Scientist: The target is cytochrome c from Thiomonas, possibly just one domain of it: MTLLKSLSLTVAGVLFTVGMAQAAPSAAISAKFGVCFACHGVDGHAILPTYPNLAGQNKDYLVQTLREFRDGKRPNDVMGPMAKPLSNNDIDEVAMYFADIKPGKK

The starting binder is a nanobody: QVQLQESGGGLVQPGGSLRLSCIASGRTSSIFLIGWFRQVPGKERTFVSGINFLLDITYYVNSVKGRFTISRDRAKNTVYLQMNSLKPEDTAVYYCAALLFDEPKFYWGQGTQVTVSS

Folding the sequences together gives this model.
């Protein structure tokens, strides 16, 4: 029985493109903005129907609205006190975070 | 429908500690979040720390991280704020506030004064 001439194929490296799961927020984002997720969700989908979803809203609108809450120009019994500690840079960062989330159906 | 009562404020030297308590009564089973806020004279109330009752996740603003610890005692309907390494900039009236599942408004306590002074 001498017909076994099959070369052992070293398998050429097949690059598996592993589909990435939805990325978690960075440690820096979570440390600064974790409290926002208590009501708005880490994915920008509000945890209660009385709070707005933020996923995919326009960044400039989120920036303007957060500044208005913080500065008292848009009175709100909840978002006013919550926005108060935010710097202008904080507002830009969190607005970008939520605006970059795809508005989800699923 | 929810009442909150703070206690534990006082005068303390820099580097000292205080423990604030927030006792909730009324519709306490509807609370999903209790937070601590502080108000400096001439400014509005600002968020300091909170605890999510659904997930038992705690939140802190950066200026108090590592110094303040929020916790709760379910049996006593009480939330605590342990404040360590206190600084003069922590001087404020501290309020606890509750958010309920069915109302998008804070229920506020009366406040307790914390003064950090050498």
């Amino acid at each position: 029985m001498t017909l076994l001439k099959s070369l052992s194929l070293t398998v050429a490296g097949v690059l598996f493109t592993v589909g990435m799961a939805q990325a978690a927020p960075s440690a820096a984002i979570s440390a600064k903005f974790g409290v926002c997720f208590a009501c708005h969700g880490v994915d920008g989908h509000a945890i209660l129907p009385t709070y707005p979803n933020l996923a995919g809203q326009n960044k400039d609108y989120l920036v303007q609205t957060l500044r208005e809450f913080r500065d008292g120009k848009r009175p709100n019994d909840v978002m006013g006190p919550m926005a108060k500690p935010l710097s202008n840079n904080d507002i830009d960062e969190v607005a970008m975070y939520f605006a970059d989330i795809k508005p989800g159906k699923k | 429908q929810v009442q909150l009562q703070e206690s534990g404020g006082g005068l303390v030297q820099p580097g000292g500690s205080l423990r604030l308590s927030c006792i909730a009564s009324g519709r306490t089973s509807s609370i999903f979040l209790i937070g601590w806020f502080r108000q400096v004279p001439g400014k509005e109330r600002t968020f300091v720390s909170g605890i999510n009752f659904l997930l038992d996740i705690t939140y802190y603003v950066n200026s108090v991280k590592g110094r303040f610890t929020i916790s709760r005692d379910r049996a006593k309907n009480t939330v605590y704020l342990q404040m360590n390494s206190l600084k003069p900039e922590d001087t404020a009236v501290y309020y606890c506030a509750a958010l309920l599942f069915d109302e998008p408004k804070f229920y506020w306590g009366q406040g307790t004064q914390v003064t950090v002074s050498s």

Colleague: All structures and outcomes here are computer predictions, not laboratory measurements.

Scientist: What does L99N do, in CDR3, numbering sequentially along each chain?

Colleague: It scores below the starting design, which stays the baseline. The binder's Leu99 rests against the target's Val78, but with Asn99 the complex has no reliable predicted arrangement. A polar amide is probably a poor replacement for a hydrocarbon side chain beside that valine.

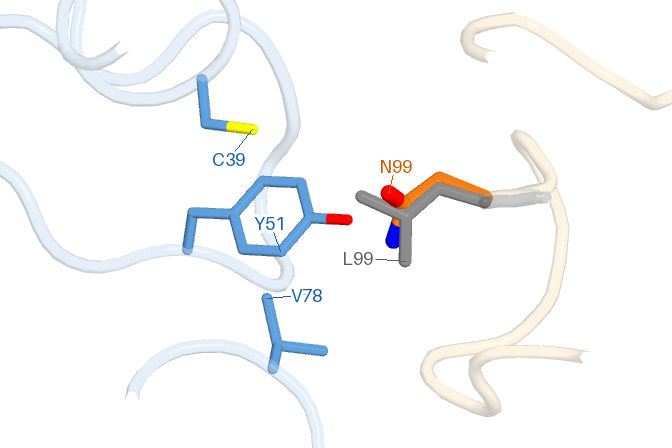
L99N laid onto the earlier pose, with the old side chain gray, the new one orange, and target Cys39, Tyr51 and Val78 blue. Each close-up shows one of several predicted models, with close polar atoms joined by dashes; only those that persist from model to model count as bonds in the text.

Scientist: How about F32H/N52S, in CDR1 and CDR2?

Colleague: The modelled interaction gets stronger, and this candidate becomes the baseline. The binder's Phe32 lies against target Cys39, Leu48 and Tyr51. His32 keeps only Tyr51, but adds a hydrogen bond to it, as a ring with polar nitrogens can. At binder position 52, asparagine grazes target Ala38, while serine has no lasting contact. The hydrogen bond is a plausible explanation, though the two substitutions cannot be credited separately.

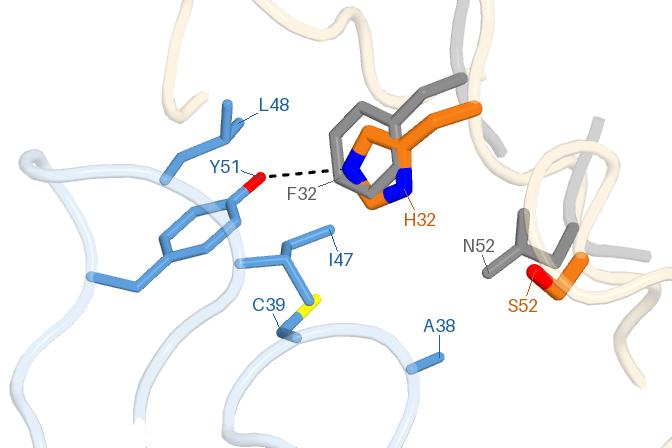
F32H/N52S with target Ala38, Cys39, Ile47, Leu48 and Tyr51.

Scientist: And F106I, in CDR3?

Colleague: That scores below the baseline. The binder's Phe106 covers target Val78 and Met82, whereas Ile106 meets Asp77 and Val78. Isoleucine is still hydrophobic, but its shorter, branched shape seems unable to replace the ring against the methionine.

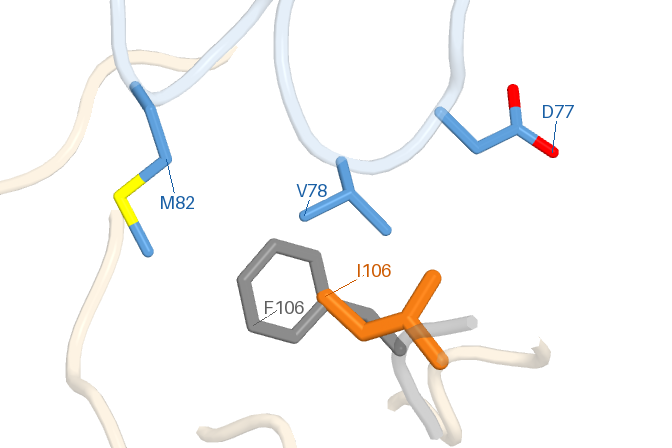
F106I with target Asp77, Val78 and Met82.

Scientist: What happens with L55V, in CDR2?

Colleague: The modelled interaction is essentially unchanged, so the baseline stays. The binder's Leu55 only brushes target Phe37 and Ala38, and the shorter valine makes no consistent contact. In this background, that light touch appears to matter little.

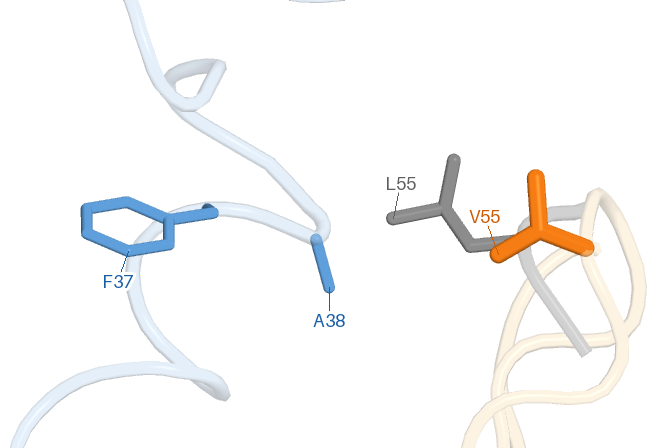
L55V with target Phe37 and Ala38.

Scientist: Where does F101D, in CDR3, land?

Colleague: Above the baseline, and it is carried forward. Both phenylalanine and aspartate at this position touch target Leu48. Binder His32 and Leu54 now reach Leu48 too, while binder Phe37 loses target Pro81. Aspartate is no natural partner for leucine, so the benefit may come from removing a bulky ring and letting the other loops settle closer.

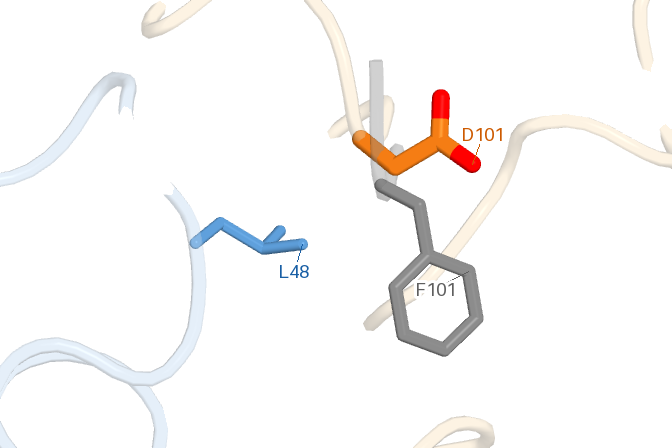
F101D with target Leu48.

Scientist: What about Y59W, by CDR2?

Colleague: The modelled interaction gets much weaker. Like Tyr59, the binder's Trp59 sits on the target's helical Gly34, Val35 and Ala38, and it adds a hydrogen bond to the Gly34 backbone. Elsewhere, binder Leu99 loses target Val78, and binder Phe106 loses a contact that the baseline has with target Pro81. The larger ring may fit locally at the expense of CDR3's seating.

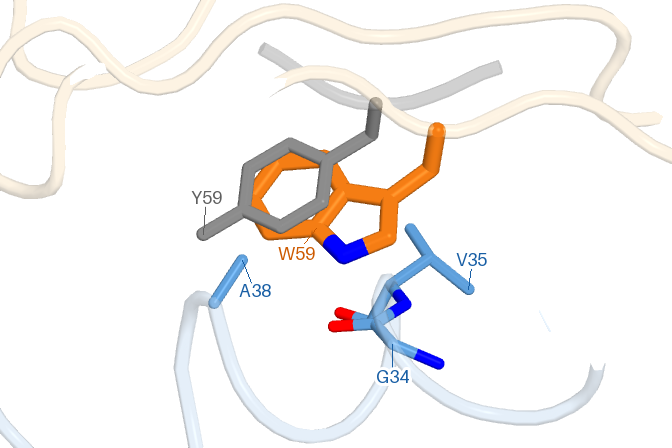
Y59W with target Gly34, Val35 and Ala38.

Scientist: How does F106H fare?

Colleague: It scores far below the baseline. The binder's Phe106 nestles against target Val78, Pro81 and Met82. With histidine, the nanobody docks differently: His106 hydrogen-bonds to the backbone of target Phe37 and Ala38 and leans on Ala38 and Ile47. A smaller, polar ring apparently cannot hold the original hydrophobic patch.

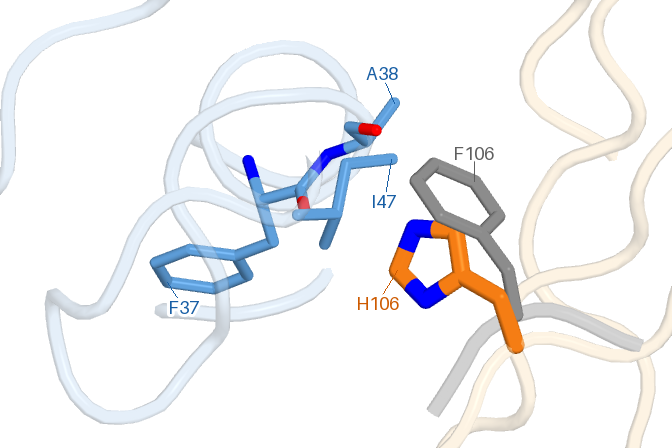
F106H with target Phe37, Ala38 and Ile47, the old binder laid onto the new pose.

Scientist: And F106Y?

Colleague: The modelled interaction weakens sharply. The binder shifts, and Tyr106 touches target Asp77 and Val78, leaving Pro81 and Met82. Binder Glu44, Leu54 and Trp108 also lose their packing against target Lys84, Leu48 and Pro81, respectively. Tyrosine adds only a hydroxyl, which suggests this spot has little tolerance for extra length or polarity.

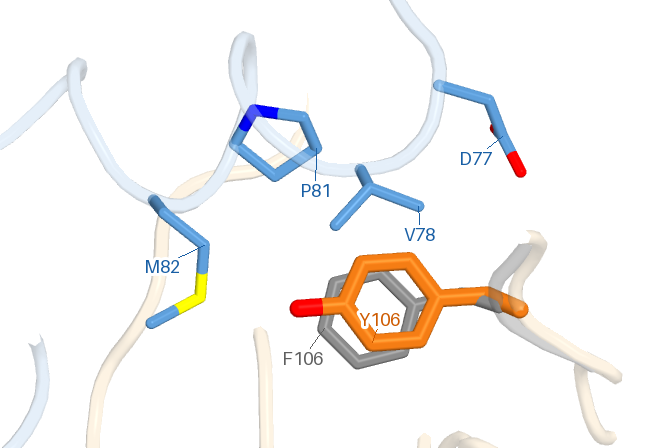
F106Y with target Asp77, Val78, Pro81 and Met82.

Scientist: What comes of L33D/L55F, in CDR1 and CDR2?

Colleague: This candidate falls far below the baseline. Both binder leucines lightly touch target Ala38, and Leu55 also skims target Phe37. After the substitutions, no dependable pose emerges, so the new contacts are unknown. A charge beside a nonpolar surface could be responsible, as could the extra bulk, or both.

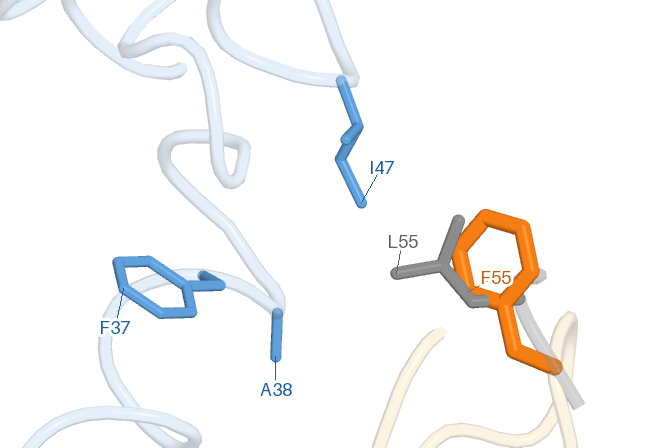
L55F with target Phe37, Ala38 and Ile47.

Scientist: What does L55V do now that the baseline carries Asp101?

Colleague: Here the modelled interaction gets weaker. Valine again gives up leucine's faint contact with target Phe37 and Ala38. Binder Phe37 and Thr46 gain target Pro81 and Lys84, respectively, while binder Phe106 loses Pro81. Those exchanges don't clearly explain the drop, but a substitution that is neutral in one background evidently need not be in another.

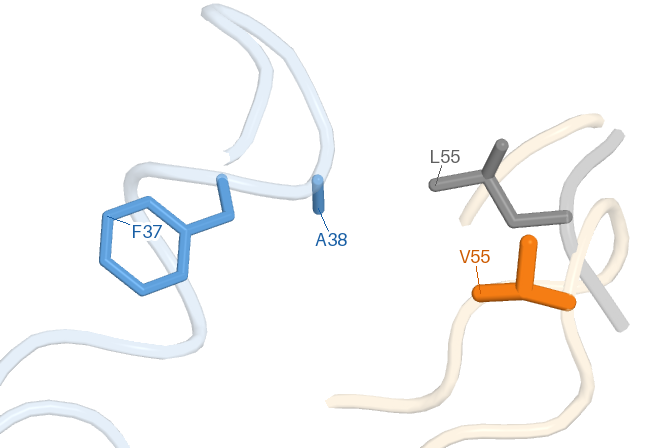
L55V with target Phe37 and Ala38.

Scientist: And L55I?

Colleague: It also scores below the baseline. The binder's Ile55 has no stable contact with the target, although binder Phe37, Thr46 and Val61 pick up target Pro81, Lys84 and Pro85, respectively. Isoleucine and valine both branch close to the backbone, so leucine's shape may better suit this loop or its reach toward the target helix.

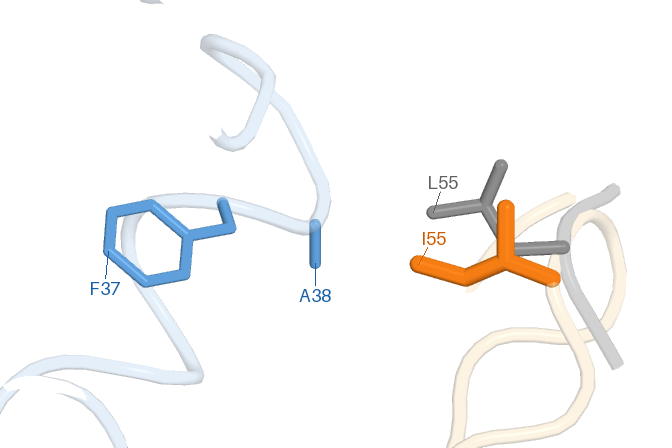
L55I with target Phe37 and Ala38.

Scientist: What is the prediction for L99Y?

Colleague: A much weaker modelled interaction. The binder's Tyr99 retains target Val78, extends to Cys39, Leu48 and Tyr51, and hydrogen-bonds to Tyr51. Framework contacts with target Pro81 and Lys84 appear as well. But binder His32 loses Leu48 and Tyr51, hydrogen bond included. The tyrosine seems to displace His32, and its own contacts do not compensate.

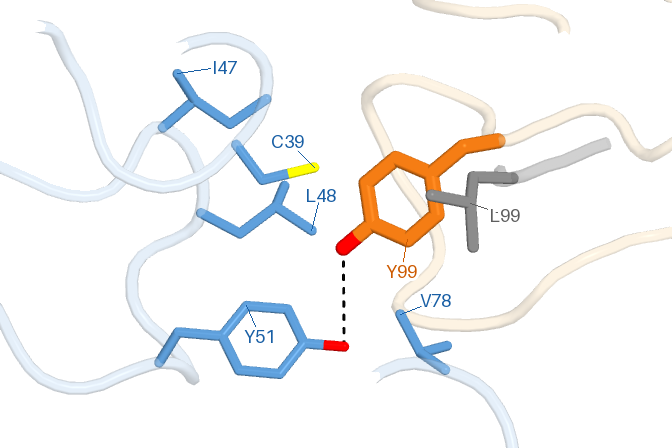
L99Y with target Cys39, Ile47, Leu48, Tyr51 and Val78.

Scientist: How does Y59F/D101N compare?

Colleague: It scores about level with the baseline, which is retained. The binder's Phe59 covers target Gly34, Val35 and Ala38 just as tyrosine does, while Asn101 only grazes target Leu48 and Thr50. The framework gains contacts with target Pro81 and Lys84, and binder Phe106 loses Pro81. The hydroxyl at 59 looks dispensable, although the two substitutions could be offsetting each other.

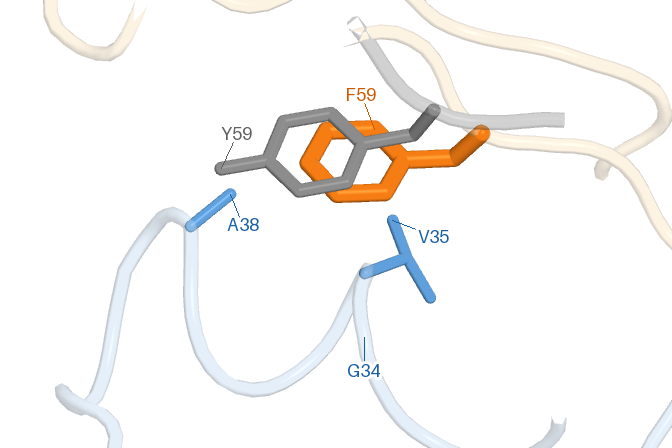
Y59F with target Gly34, Val35 and Ala38.

Scientist: What about L33F, in CDR1?

Colleague: The modelled interaction gets stronger, making this the new baseline. Where the binder's Leu33 hardly reaches target Ala38, Phe33 presses against both Val35 and Ala38. The larger hydrophobic ring probably fills space beside these small nonpolar residues. Binder Phe106 loses target Pro81 here too, so that contact does not seem essential.

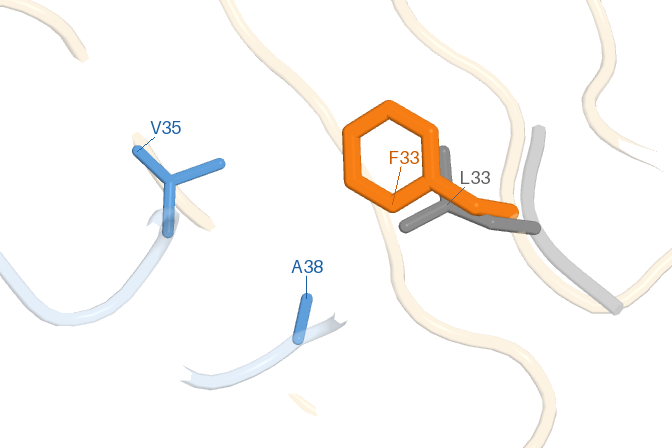
L33F with target Val35 and Ala38.

Scientist: And L99K/D101N, both in CDR3?

Colleague: The pair scores below the baseline. The binder's Lys99 keeps target Val78 and adds packing and a hydrogen bond with Tyr51, while Asn101 still touches target Leu48. However, binder Glu44 stops packing against target Lys84, and binder Pro104 loses Tyr51. A charge may be unwelcome where leucine sits, but the effect of Asn101 cannot be separated out.

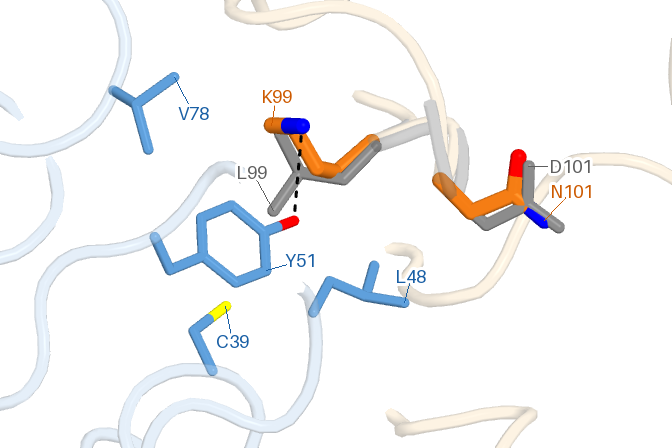
L99K/D101N with target Cys39, Leu48, Tyr51 and Val78.

Scientist: What does I57A do, in CDR2?

Colleague: It scores above the baseline and takes its place. Neither isoleucine nor alanine at this binder position keeps up any contact with the target, so contacts don't explain the gain. An indirect effect on the loop's shape is possible.

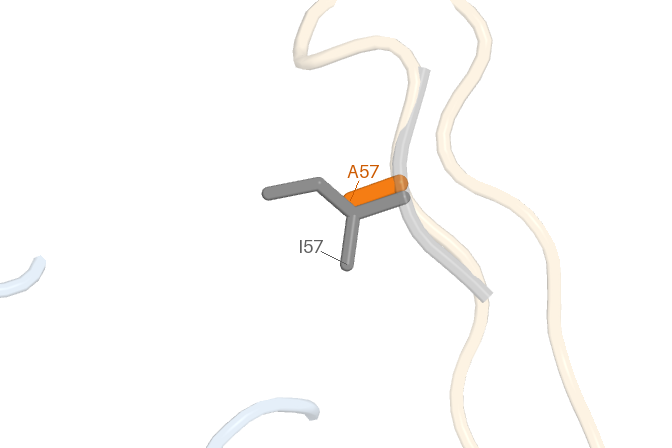
I57A, with no target residue close enough to be drawn.

Scientist: How about L54F, in the same loop?

Colleague: The modelled interaction holds about steady, and the substitution is not kept. The binder's Leu54 rests on target Ile47, and Phe54 spans both Ile47 and Leu48. This target loop seems to accept either hydrophobic side chain, with no evident reward for the wider coverage.

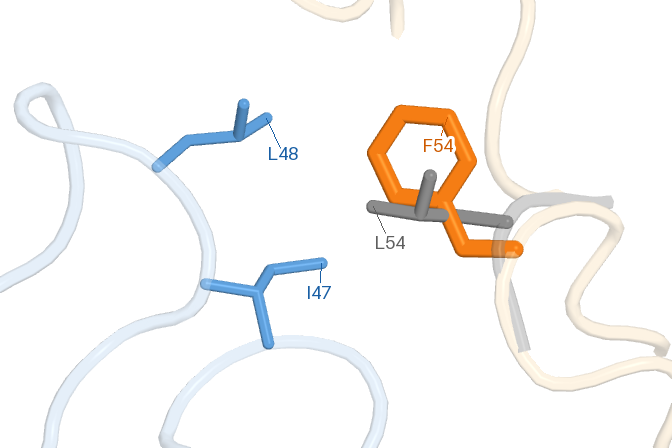
L54F with target Ile47 and Leu48.

Scientist: What happens with F106N?

Colleague: It scores far below the baseline. The binder moves, and instead of covering target Val78 and Met82, Asn106 touches Ile47 and hydrogen-bonds to the Ala38 backbone. Binder His32 also loses target Leu48 and Tyr51. As with histidine, a polar side chain finds a backbone partner elsewhere, suggesting that phenylalanine helps anchor the whole pose.

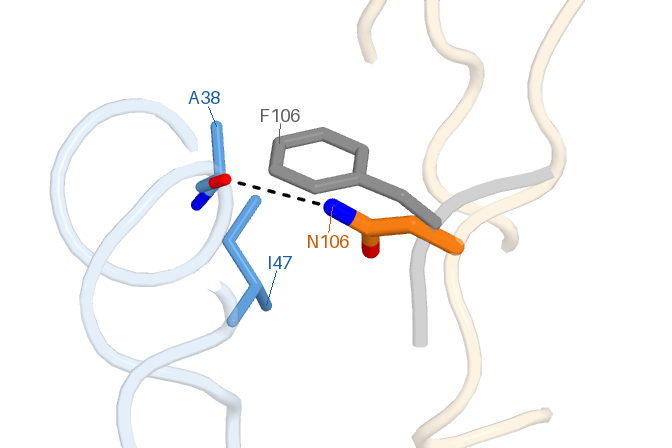
F106N with target Ala38 and Ile47, the old binder laid onto the new pose.

Scientist: And Y59K?

Colleague: The modelled interaction becomes far weaker. The binder's Lys59 still touches target Gly34 and Val35 but misses Ala38. A flexible, charged chain is probably a poor substitute for a flat ring against this helix.

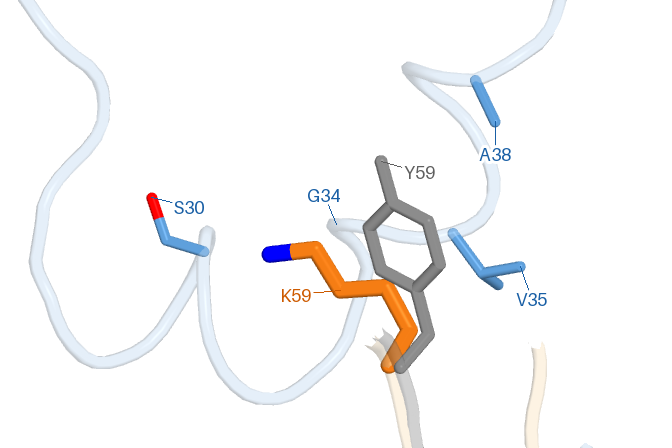
Y59K with target Ser30, Gly34, Val35 and Ala38.

Scientist: Which design comes out best overall?

Colleague: The one carrying F32H/L33F/N52S/I57A/F101D. It scores far above the starting design, and its interface is predicted with confidence. Its sequence is: QVQLQESGGGLVQPGGSLRLSCIASGRTSSIHFIGWFRQVPGKERTFVSGISFLLDATYYVNSVKGRFTISRDRAKNTVYLQMNSLKPEDTAVYYCAALLDDEPKFYWGQGTQVTVSS

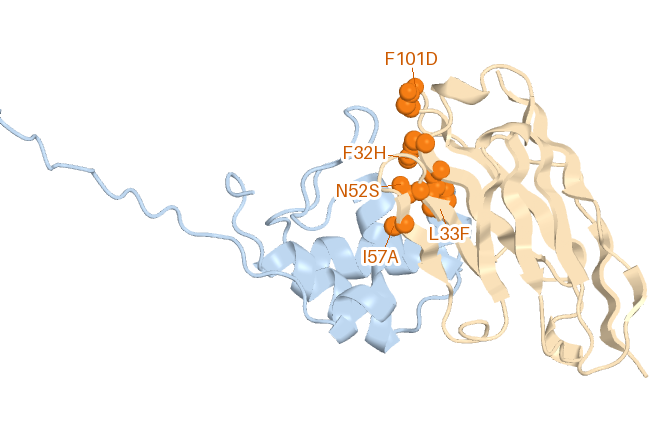
The final complex, with the target pale blue, the binder pale orange, and side chains that differ from the start as orange spheres.

Scientist: So what does this target want from a binder?

Colleague: The predictions favor well-fitted hydrophobic side chains against its helices. On the binder, that means Phe106 on target Val78 and Met82, Leu99 on Val78, Phe33 on Val35 and Ala38, and tyrosine or perhaps phenylalanine at 59 over Gly34, Val35 and Ala38. At the target's loop, they favor binder His32 hydrogen-bonding to Tyr51, though it arrives together with Ser52, and aspartate over phenylalanine at 101, beside Leu48. Leucine or phenylalanine at 54 suits target Ile47, while Leu55 and the smaller Ala57 are preferred at the margin.

The binder's framework also carries much of the modelled interface, although no candidate varies these contacts. Its Phe37, Phe47, Val61 and Trp108 together cover target Pro81, Met82 and Pro85, and its Glu44 forms a salt bridge with target Lys84.

The predictions argue against replacing Phe106, putting polar or bulky residues at 99, using tryptophan or lysine at 59, and placing valine or isoleucine at 55. A new hydrogen bond is not enough to make a candidate score higher, especially when it comes with a displaced pose or lost contacts elsewhere.